Mutations in an antibody Fv designed against thiamine-monophosphate kinase

The target is thiamine-monophosphate kinase from Acetobacteraceae.

Target sequence (residues cited without a prefix): MGSVSPGQAIRRTGASAGDGLWVSGTIGDGALGLRVLQGKLTDPTGHLAQRYRLPQPRVGLPLYGLASAALDVSDGLVQDAGHLARGSGLHVRLEADLVPLSDAARAQGRGWLETCLTGGDDYEILLAVPPEHEQKLMTRPLLETPYGDVPVTRIGRFEAGPVGVSVVDRNGASLNFKANGWSHL

Starting Fv (heavy chain H: and light chain L:, each numbered sequentially): VH: EVQLVESGGGLVKPGGSLRLSCAASGFTFSDYRMHWVRQAPGKGLEWVSSIYPDTDEKYYADSVKGRFTISRDNSGNSLFLQMNSLRVEDTAVYYCARGGRLSFGLIGLRGLDNWGQGTLVTVSS VL: QSVLTQTPSASGTPGQRVTISCSGSRSIIRFLKIYWFQQFPGAAPQLLIYRNAFRHSGVPARFSGSKSDTSASLAISGLRSEDEAHYYCAARDSDTKTWVFGGGTKVTVL

Co-folded model of the target and the binder:
């Protein structure tokens, strides 16, 4: 494997309309793990708490020639998708039911979905992937790294339109999360 | 190489206003979260406010909410703090500090890694 | 929302190891990522340690950070007179996206 410098050429600003929105790994374990440590959730396997305490930032990902833009999910999936959208002057349509949850997160029930999508400390990677590169990810939805394969999932799309993020359910209906990070805390 | 230079401090009466500025150089300002942190004479550090590269995303300490407004000019590499309804307890040296970069990898895990020299605000009758 | 508590002072003689602690209420420290800052008299703070144990660029190896379930610690091995300063712990609250500092520890070199 040839060396690729961290930070080489891929920024949060390079997406184009029509690019797929993809995310590595699973979303929500950091936020739910915090709730476990606060005594607000039970975590029979310990997975959520461990995920919060021992984050695995995704390094060494082979993004050059694949992704047009990338950003860590650290402050929350919806918030960081917003940073990608505004960085590229685009709209991002995020499909909540496509978002990959771990088995431990899914077991908490759909009532925790908002917390998973808006909570921080996931340290997965959001990617904008041009349509011409999506076919190989659709066939083989993972990235090879020196540290093992990292699964990736398409969770939405970049579009022309009002700059920002819309979150939709499987029927296309808008989900409005009261704690979205634009103007309140 | 990274430089942050605060200005705009001074003496003001209670109820008055001041606007602080921070000139940034030596890095891509528009990629970084920025912060104000203050220190009252003889006291410890108190975080005041943060702003993301997207200027709509702003956060404030409870002690200053409703009175202080953080802003930035990404094209002019400048951070600002508008301070209104000043109180004696706002007396402090105000520091401009650089936060984490909005990027991928480990860079976003750092924070408050470069600080200016500070500017003194004195609120006194 | 977390409150960080530091002992107000610590001292040692040149060559000794000094340890500074940072704790939170109800053992919440175990889920925080702790930053450490050094501040010399009359100067701005400087980052020493980020996220519990990672040294910032240029920080000597004699500074080390660690964390247990109940507290975070900054250790200064081989204490030198130039280490006389105030030391602050800090953390970012992931829910509110706000920061909090501990009250600071003055290290005196005797």
């Amino acid at each position: 494997m040839g060396s690729v410098s961290p930070g080489q050429a891929i920024r949060r600003t390079g997406a184009s309309a029509g690019d797929g929105l993809w995310v590595s790994g699973t979303i929500g374990d950091g936020a739910l793990g915090l709730r476990v440590l606060q005594g607000k959730l039970t975590d029979p396997t310990g997975h959520l708490a461990q995920r919060y305490r021992l984050p695995q930032p995704r390094v060494g990902l082979p993004l050059y020639g694949l992704a047009s833009a990338a950003l860590d999910v650290s402050d929350g999936l919806v918030q960081d998708a917003g940073h990608l959208a505004r960085g590229s002057g685009l709209h991002v349509r995020l499909e909540a039911d496509l978002v990959p949850l771990s088995d431990a997160a899914r077991a908490q029930g759909r009532g925790w979905l908002e917390t998973c999508l808006t909570g921080g400390d996931d340290y997965e990677i959001l990617l904008a992937v041009p349509p011409e590169h999506e076919q190989k990810l659709m066939t083989r939805p993972l990235l090879e790294t020196p540290y093992g394969d990292v699964p990736v999932t398409r969770i939405g799309r970049f579009e022309a339109g009002p700059v920002g993020v819309s979150v939709v359910d499987r029927n296309g209906a808008s989900l409005n999360f009261k704690a979205n990070g634009w103007s309140h805390l | 190489e990274v430089q942050l230079v605060e200005s705009g401090g001074g003496l003001v009466k209670p109820g008055g206003s001041l606007r602080l500025s921070c000139a940034a150089s030596g890095f891509t300002f528009s990629d970084y979260r920025m912060h104000w942190v203050r220190q009252a004479p003889g006291k410890g550090l108190e975080w005041v406010s943060s702003i993301y590269p997207d200027t709509d995303e702003k956060y404030y300490a409870d002690s200053v909410k409703g009175r202080f407004t953080i802003s930035r000019d990404n094209s002019g590499n400048s951070l600002f703090l508008q301070m209104n309804s000043l109180r004696v307890e706002d007396t402090a040296v105000y520091y401009c500090a650089r936060g984490g970069r909005l990027s991928f990898g480990l860079i976003g895990l750092r924070g408050l890694d470069n600080w200016g020299q500070g500017t003194l605000v004195t609120v006194s009758s | 929302q977390s409150v960080l508590t530091q002992t107000p002072s610590a001292s040692g003689t040149p060559g000794q190891r000094v340890t500074i602690s940072c704790s939170g209420s109800r053992s919440i420290i175990r889920f925080l990522k702790i930053y450490w800052f050094q501040q010399f008299p009359g100067a701005a703070p400087q980052l020493l340690i980020y996220r519990n144990a990672f040294r910032h660029s240029g920080v000597p190896a004699r500074f080390s950070g660690s964390k247990s379930d109940t507290s975070a610690s900054l250790a200064i091995s081989g204490l030198r007179s130039e280490d006389e300063a105030h030391y602050y712990c800090a953390a970012r609250d992931s829910d509110t996206k706000t920061w909090v500092f501990g009250g600071g520890t003055k290290v005196t070199v005797l």

All structures are computed, and the effect of each mutation is inferred from those predictions rather than measured.

Round 1 combines H:T55G, H:E57Y and H:L106V, and the model predicts improved binding. In CDR-H2, H:E57 hydrogen-bonds to Q79 and H83, whereas the tyrosine packs against both and reaches G181 and W182, so a broad ring may suit this surface. H:55 makes no stable contact as either residue, and in CDR-H3, H:106 leaves P57 and only grazes D72. Elsewhere, H:D56 gains packing on R86, while the H:D54 salt bridge to R86, the H:F104 contact with L71 and the L:K33 hydrogen bond to Y52 are lost. No one mutation can be credited, and all three enter the template, the best design so far.

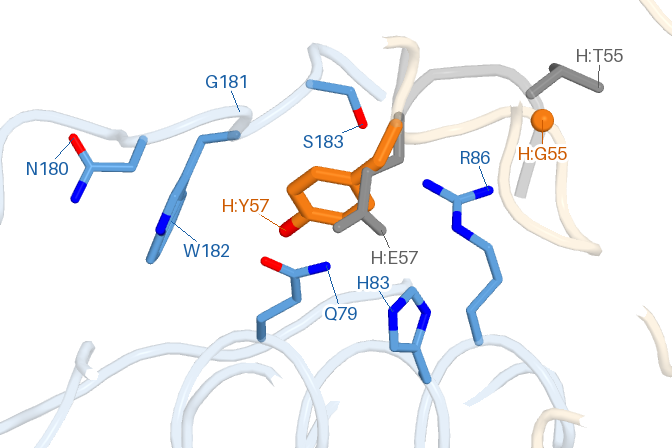
H:E57Y and H:T55G near Q79, H83, G181 and W182, with old side chains gray, new ones orange and target residues blue. Throughout, dashed lines are the polar contacts of just the one model drawn; the text goes by what most predictions agree on, which may be fewer bonds.

In round 2, swapping in H:K58I and L:K33R is expected to make the Fv a stronger binder. H:58 in CDR-H2 has no lasting target contact before or after. In CDR-L1, L:K33 only brushes Y52, but the arginine packs on it, hydrogen-bonds to its backbone and forms a salt bridge with D121. Its longer reach and broad charged end plausibly explain the gain, although it is not tested alone. Both mutations are kept.

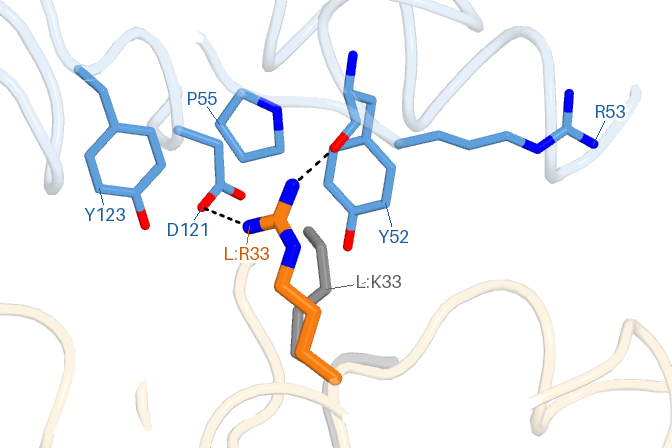
L:K33R beside Y52, D121 and Y123.

Round 3 tests L:D95S, and the predicted binding outlook is negative. The CDR-L3 aspartate forms a salt bridge with R35 and packs on W182, while the short, neutral serine holds neither contact. Losing the charge pair is a likely cause. The template is unchanged.

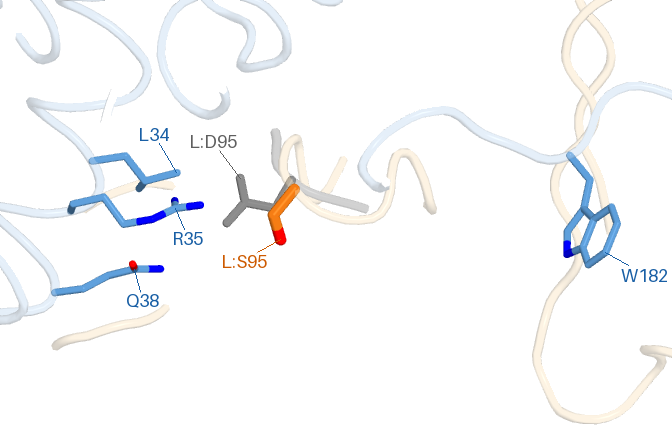
L:D95S near R35, Q38 and W182.

In round 4, L:R92M weakens predicted binding. This CDR-L3 arginine pairs with D75, whereas the uncharged methionine makes no persistent contact. New packing of H:Y59 on G181 does not make up the difference, which suggests that positive charge matters opposite D75. L:R92 stays.

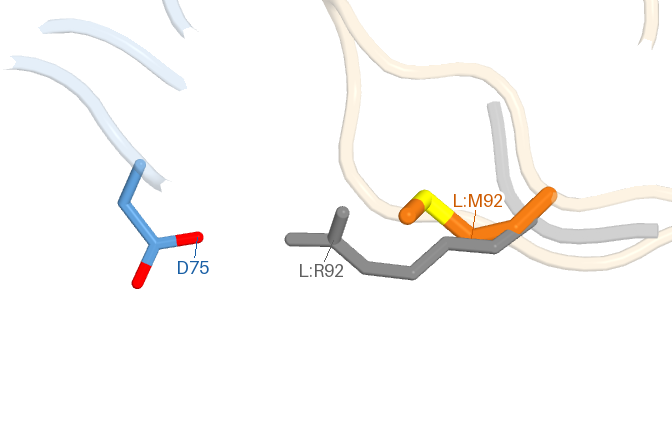
L:R92M next to D75.

Round 5 checks H:L102F in silico, and it looks like a large downgrade. The CDR-H3 leucine nestles against R12, L71 and H83. With phenylalanine, the model cannot place the Fv with confidence, so no new contacts can be described. The site may be too tight for a rigid ring, and the leucine is retained.

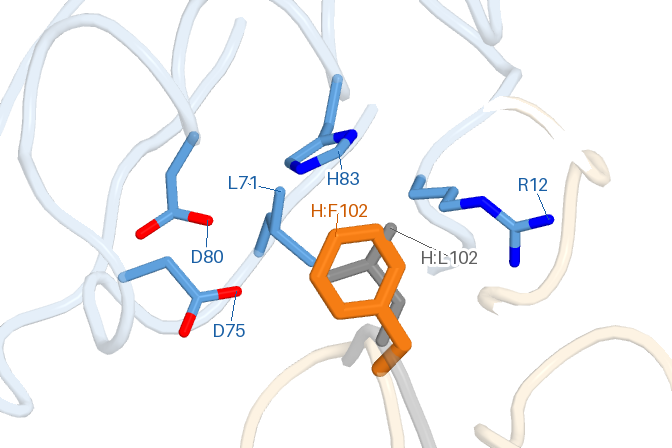
H:L102F among R12, L71 and H83.

In round 6, with H:S103K and L:D95E, the modelled grip on the target loosens sharply. H:S103 in CDR-H3 shares a backbone-to-backbone hydrogen bond with the strand residue D72. The lysine gives this up, instead packing on Q8 and hydrogen-bonding to its backbone. L:E95 preserves the R35 salt bridge but not the W182 packing. Disrupted pairing with the strand is the likelier cause, though the two effects are not separated. Neither mutation is kept.

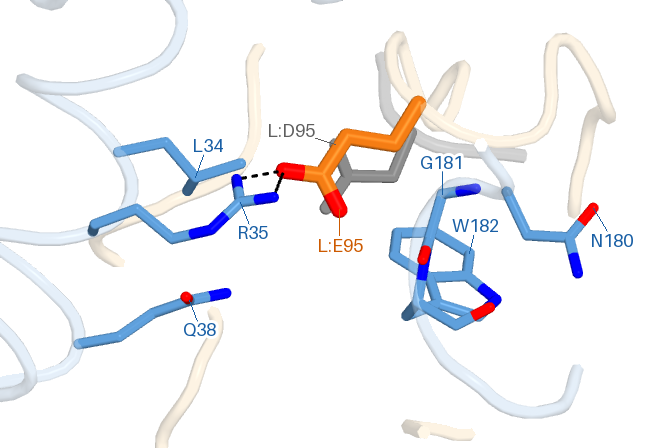
L:D95E near R35, Q38 and W182.

Round 7 pairs H:D31L with H:Y57K, and the model predicts severely impaired binding. In the template, H:D31 in CDR-H1 forms salt bridges with R11 and R12, and H:Y57 lies against Q79 and H83. The variant has no reliable pose. Removing an acid from beside the arginines and replacing a packed ring with a flexible cation could each contribute. The template stands.

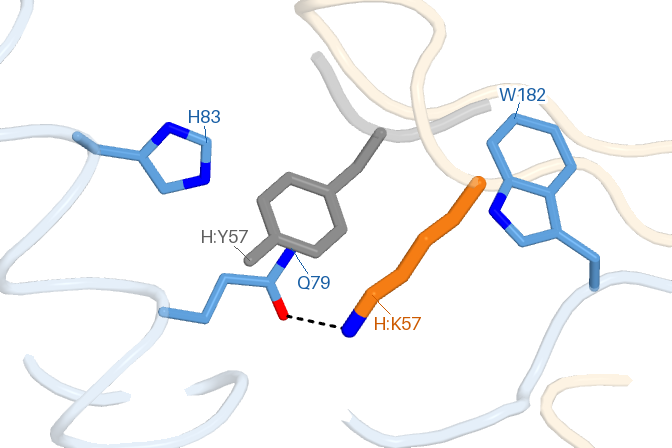
H:Y57K near Q79, H83 and W182.

In round 8, swapping in H:S103G is expected to leave the Fv a stronger binder. Glycine keeps the same backbone hydrogen bond to D72 as serine, so the contacts do not explain the gain. Together with the lysine in round 6, the result suggests that this position works through its main chain and benefits from minimal bulk. H:G103 joins the template.

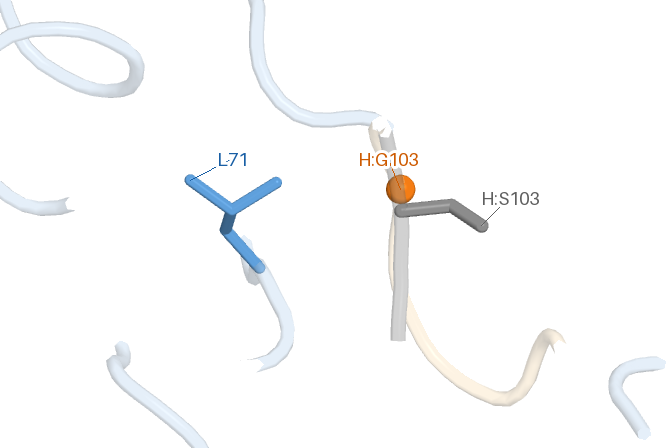
H:S103G beside L71.

Round 9 introduces H:D54N, H:Y59N and L:D95A, and the predicted outlook is strongly negative. In the current template, H:D54 in CDR-H2 pairs with R12, nearby H:Y59 packs on G181, and L:D95 pairs with R35. The variant's placement is too uncertain to assign contacts. Neutralizing both acids may be costly, in line with round 3, but the lost ring could also matter. All three are discarded.

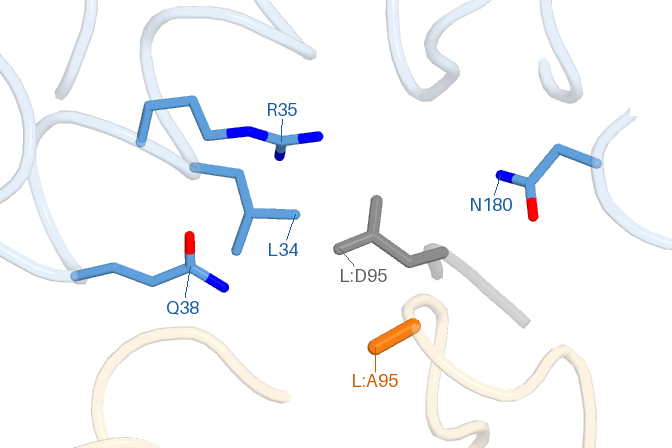
L:D95A near L34, R35 and Q38, with the variant laid onto the template's pose.

In round 10, the combination of H:F104V and L:R30A improves predicted binding. H:F104 in CDR-H3 packs on L61, L63, A70 and I125, while the smaller valine rests on A70 and L71. In CDR-L1, L:30 only skims L37 as either arginine or alanine, and L:R33 gains a further hydrogen bond to Y52. A compact hydrophobic side chain may sit more easily against the strand, or removing the arginine may help; the contacts do not settle which. Both mutations are carried forward.

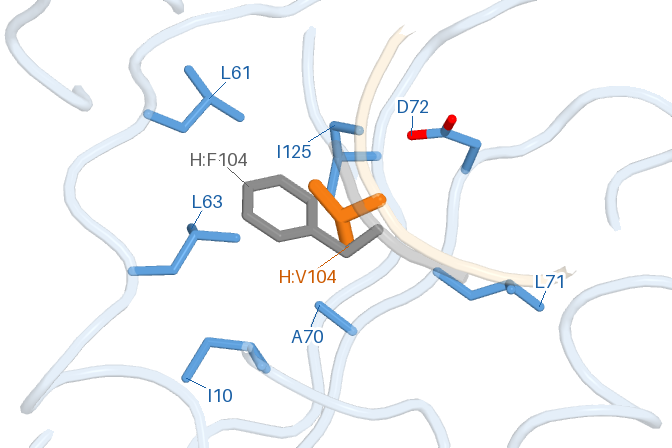
H:F104V near L61, L63, A70, L71 and I125.

Round 11 checks H:D31L with L:Y50L in silico, and the pair looks like a major downgrade. H:D31 forms a salt bridge with R12, which the leucine hardly reaches. The framework residue L:50 loses a marginal contact with M1. Hydrogen bonds from the H:S30 backbone to R12 and from L:R33 to Y52 also go, although H:I107 gains a backbone hydrogen bond to D72 and packing on S74. A weakened hold on R12 would fit round 7 too, but H:D31L is isolated in neither. The template is unchanged.

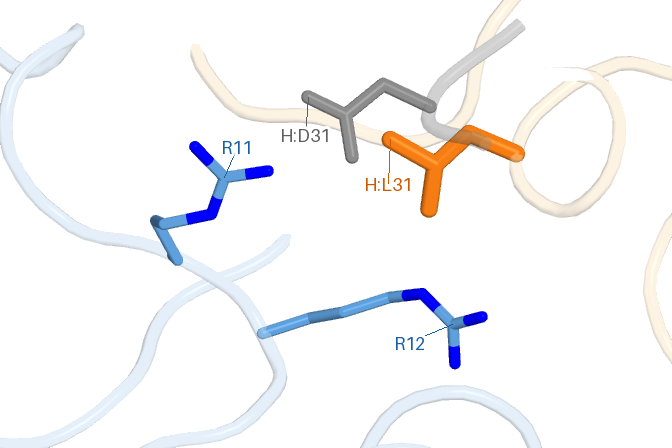
H:D31L facing R11 and R12.

In round 12, the computed grip of the H:D56R variant loosens. The CDR-H2 aspartate packs on R86 and forms a salt bridge with it. The arginine still packs there and reaches W182, but brings like charges together, while H:D54 switches its salt bridge from R12 to R86. Repulsion and the lost pairing with R12 probably outweigh the added packing. H:D56 stays.

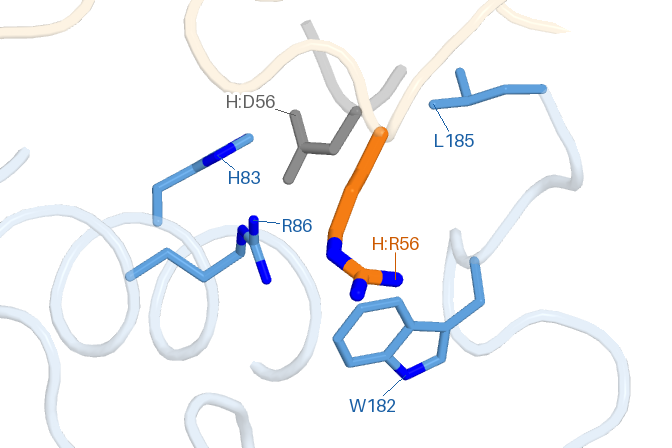
H:D56R near R86 and W182.

Round 13 combines H:P53T and L:K97P, and the model predicts greatly impaired binding. H:P53 in CDR-H2 has only a glancing contact with R12, and L:K97 in CDR-L3 packs on D75. No dependable pose emerges for the variant. Removing one proline and adding another could reshape both loops, and a positive charge near D75 is also lost. Neither mutation is adopted.

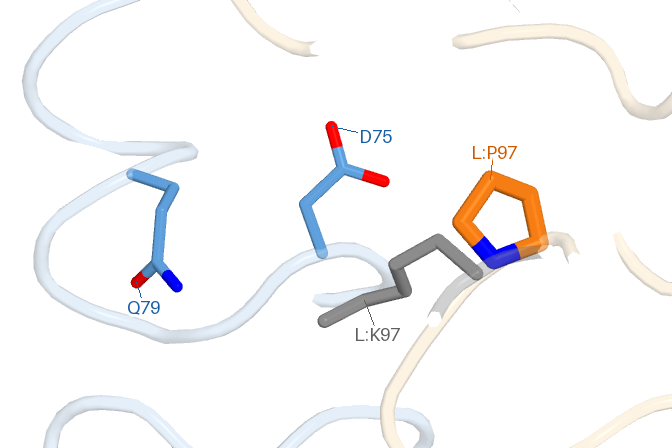
L:K97P near D75 and Q79.

In round 14, swapping in H:D31N, H:V104R and L:F31N is expected to make the Fv a much weaker binder. H:N31 loses the R12 salt bridge, and H:R104 abandons A70 and L71 for a faint contact with D72. In CDR-L1, L:F31 packs on L34, L37, Q38 and Y52 and hydrogen-bonds to Y52 through its backbone, whereas the asparagine retains only L34. H:V106 gains packing on Y123. The lost charge pair and the polar side chains on hydrophobic surfaces may all contribute. None of the three is kept.

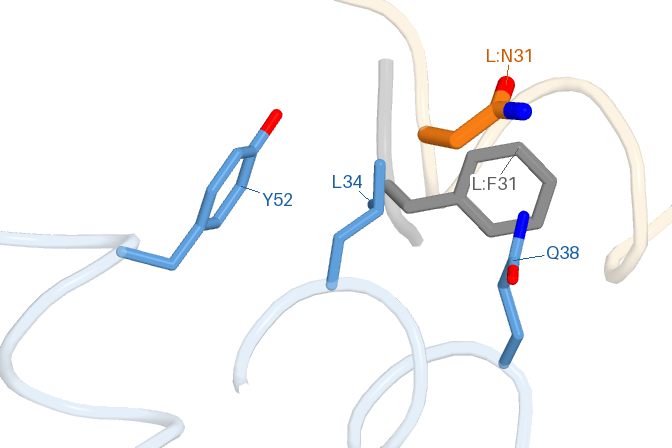
L:F31N near L34, Q38 and Y52, with the template laid onto the variant's pose.

The best design overall is the template from round 10, which carries H:T55G, H:E57Y, H:K58I, H:S103G, H:F104V, H:L106V, L:R30A and L:K33R. It is predicted to bind far better than the starting Fv, and its interface is modelled with confidence.

Final sequence: VH: EVQLVESGGGLVKPGGSLRLSCAASGFTFSDYRMHWVRQAPGKGLEWVSSIYPDGDYIYYADSVKGRFTISRDNSGNSLFLQMNSLRVEDTAVYYCARGGRLGVGVIGLRGLDNWGQGTLVTVSS VL: QSVLTQTPSASGTPGQRVTISCSGSRSIIAFLRIYWFQQFPGAAPQLLIYRNAFRHSGVPARFSGSKSDTSASLAISGLRSEDEAHYYCAARDSDTKTWVFGGGTKVTVL

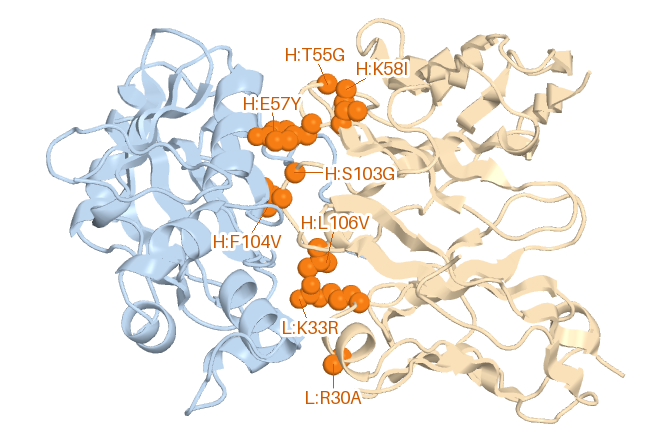
The whole final complex, with the target pale blue, the binder pale orange and side chains that differ from the start as orange spheres.

Against this target, the predictions favor a compact CDR-H3 laid along the A70 to D72 strand. That means leucine at H:102, glycine at H:103, backbone hydrogen bonds from H:G103 and H:G105 to D72, and a hydrophobic residue at H:104, where valine suffices. Aromatic rings appear to suit H:57, against Q79 and H83, and L:31, against L34, L37, Q38 and Y52.

Around this core, the predictions favor complementary charges: aspartates at H:31 and H:54 for R12, at H:56 for R86 and at L:95 for R35, with arginines at H:33 and L:92 for D75 and at L:33 for D121 and Y52. Mutations tested alone argue against a ring at H:102, a positive charge at H:56, and neutral replacements at L:92 or L:95. On the less direct evidence of combined mutations, the predictions also disfavor long basic side chains at H:57, H:103 or H:104, loss of the H:31 acid or L:31 ring, and proline changes at H:53 or L:97.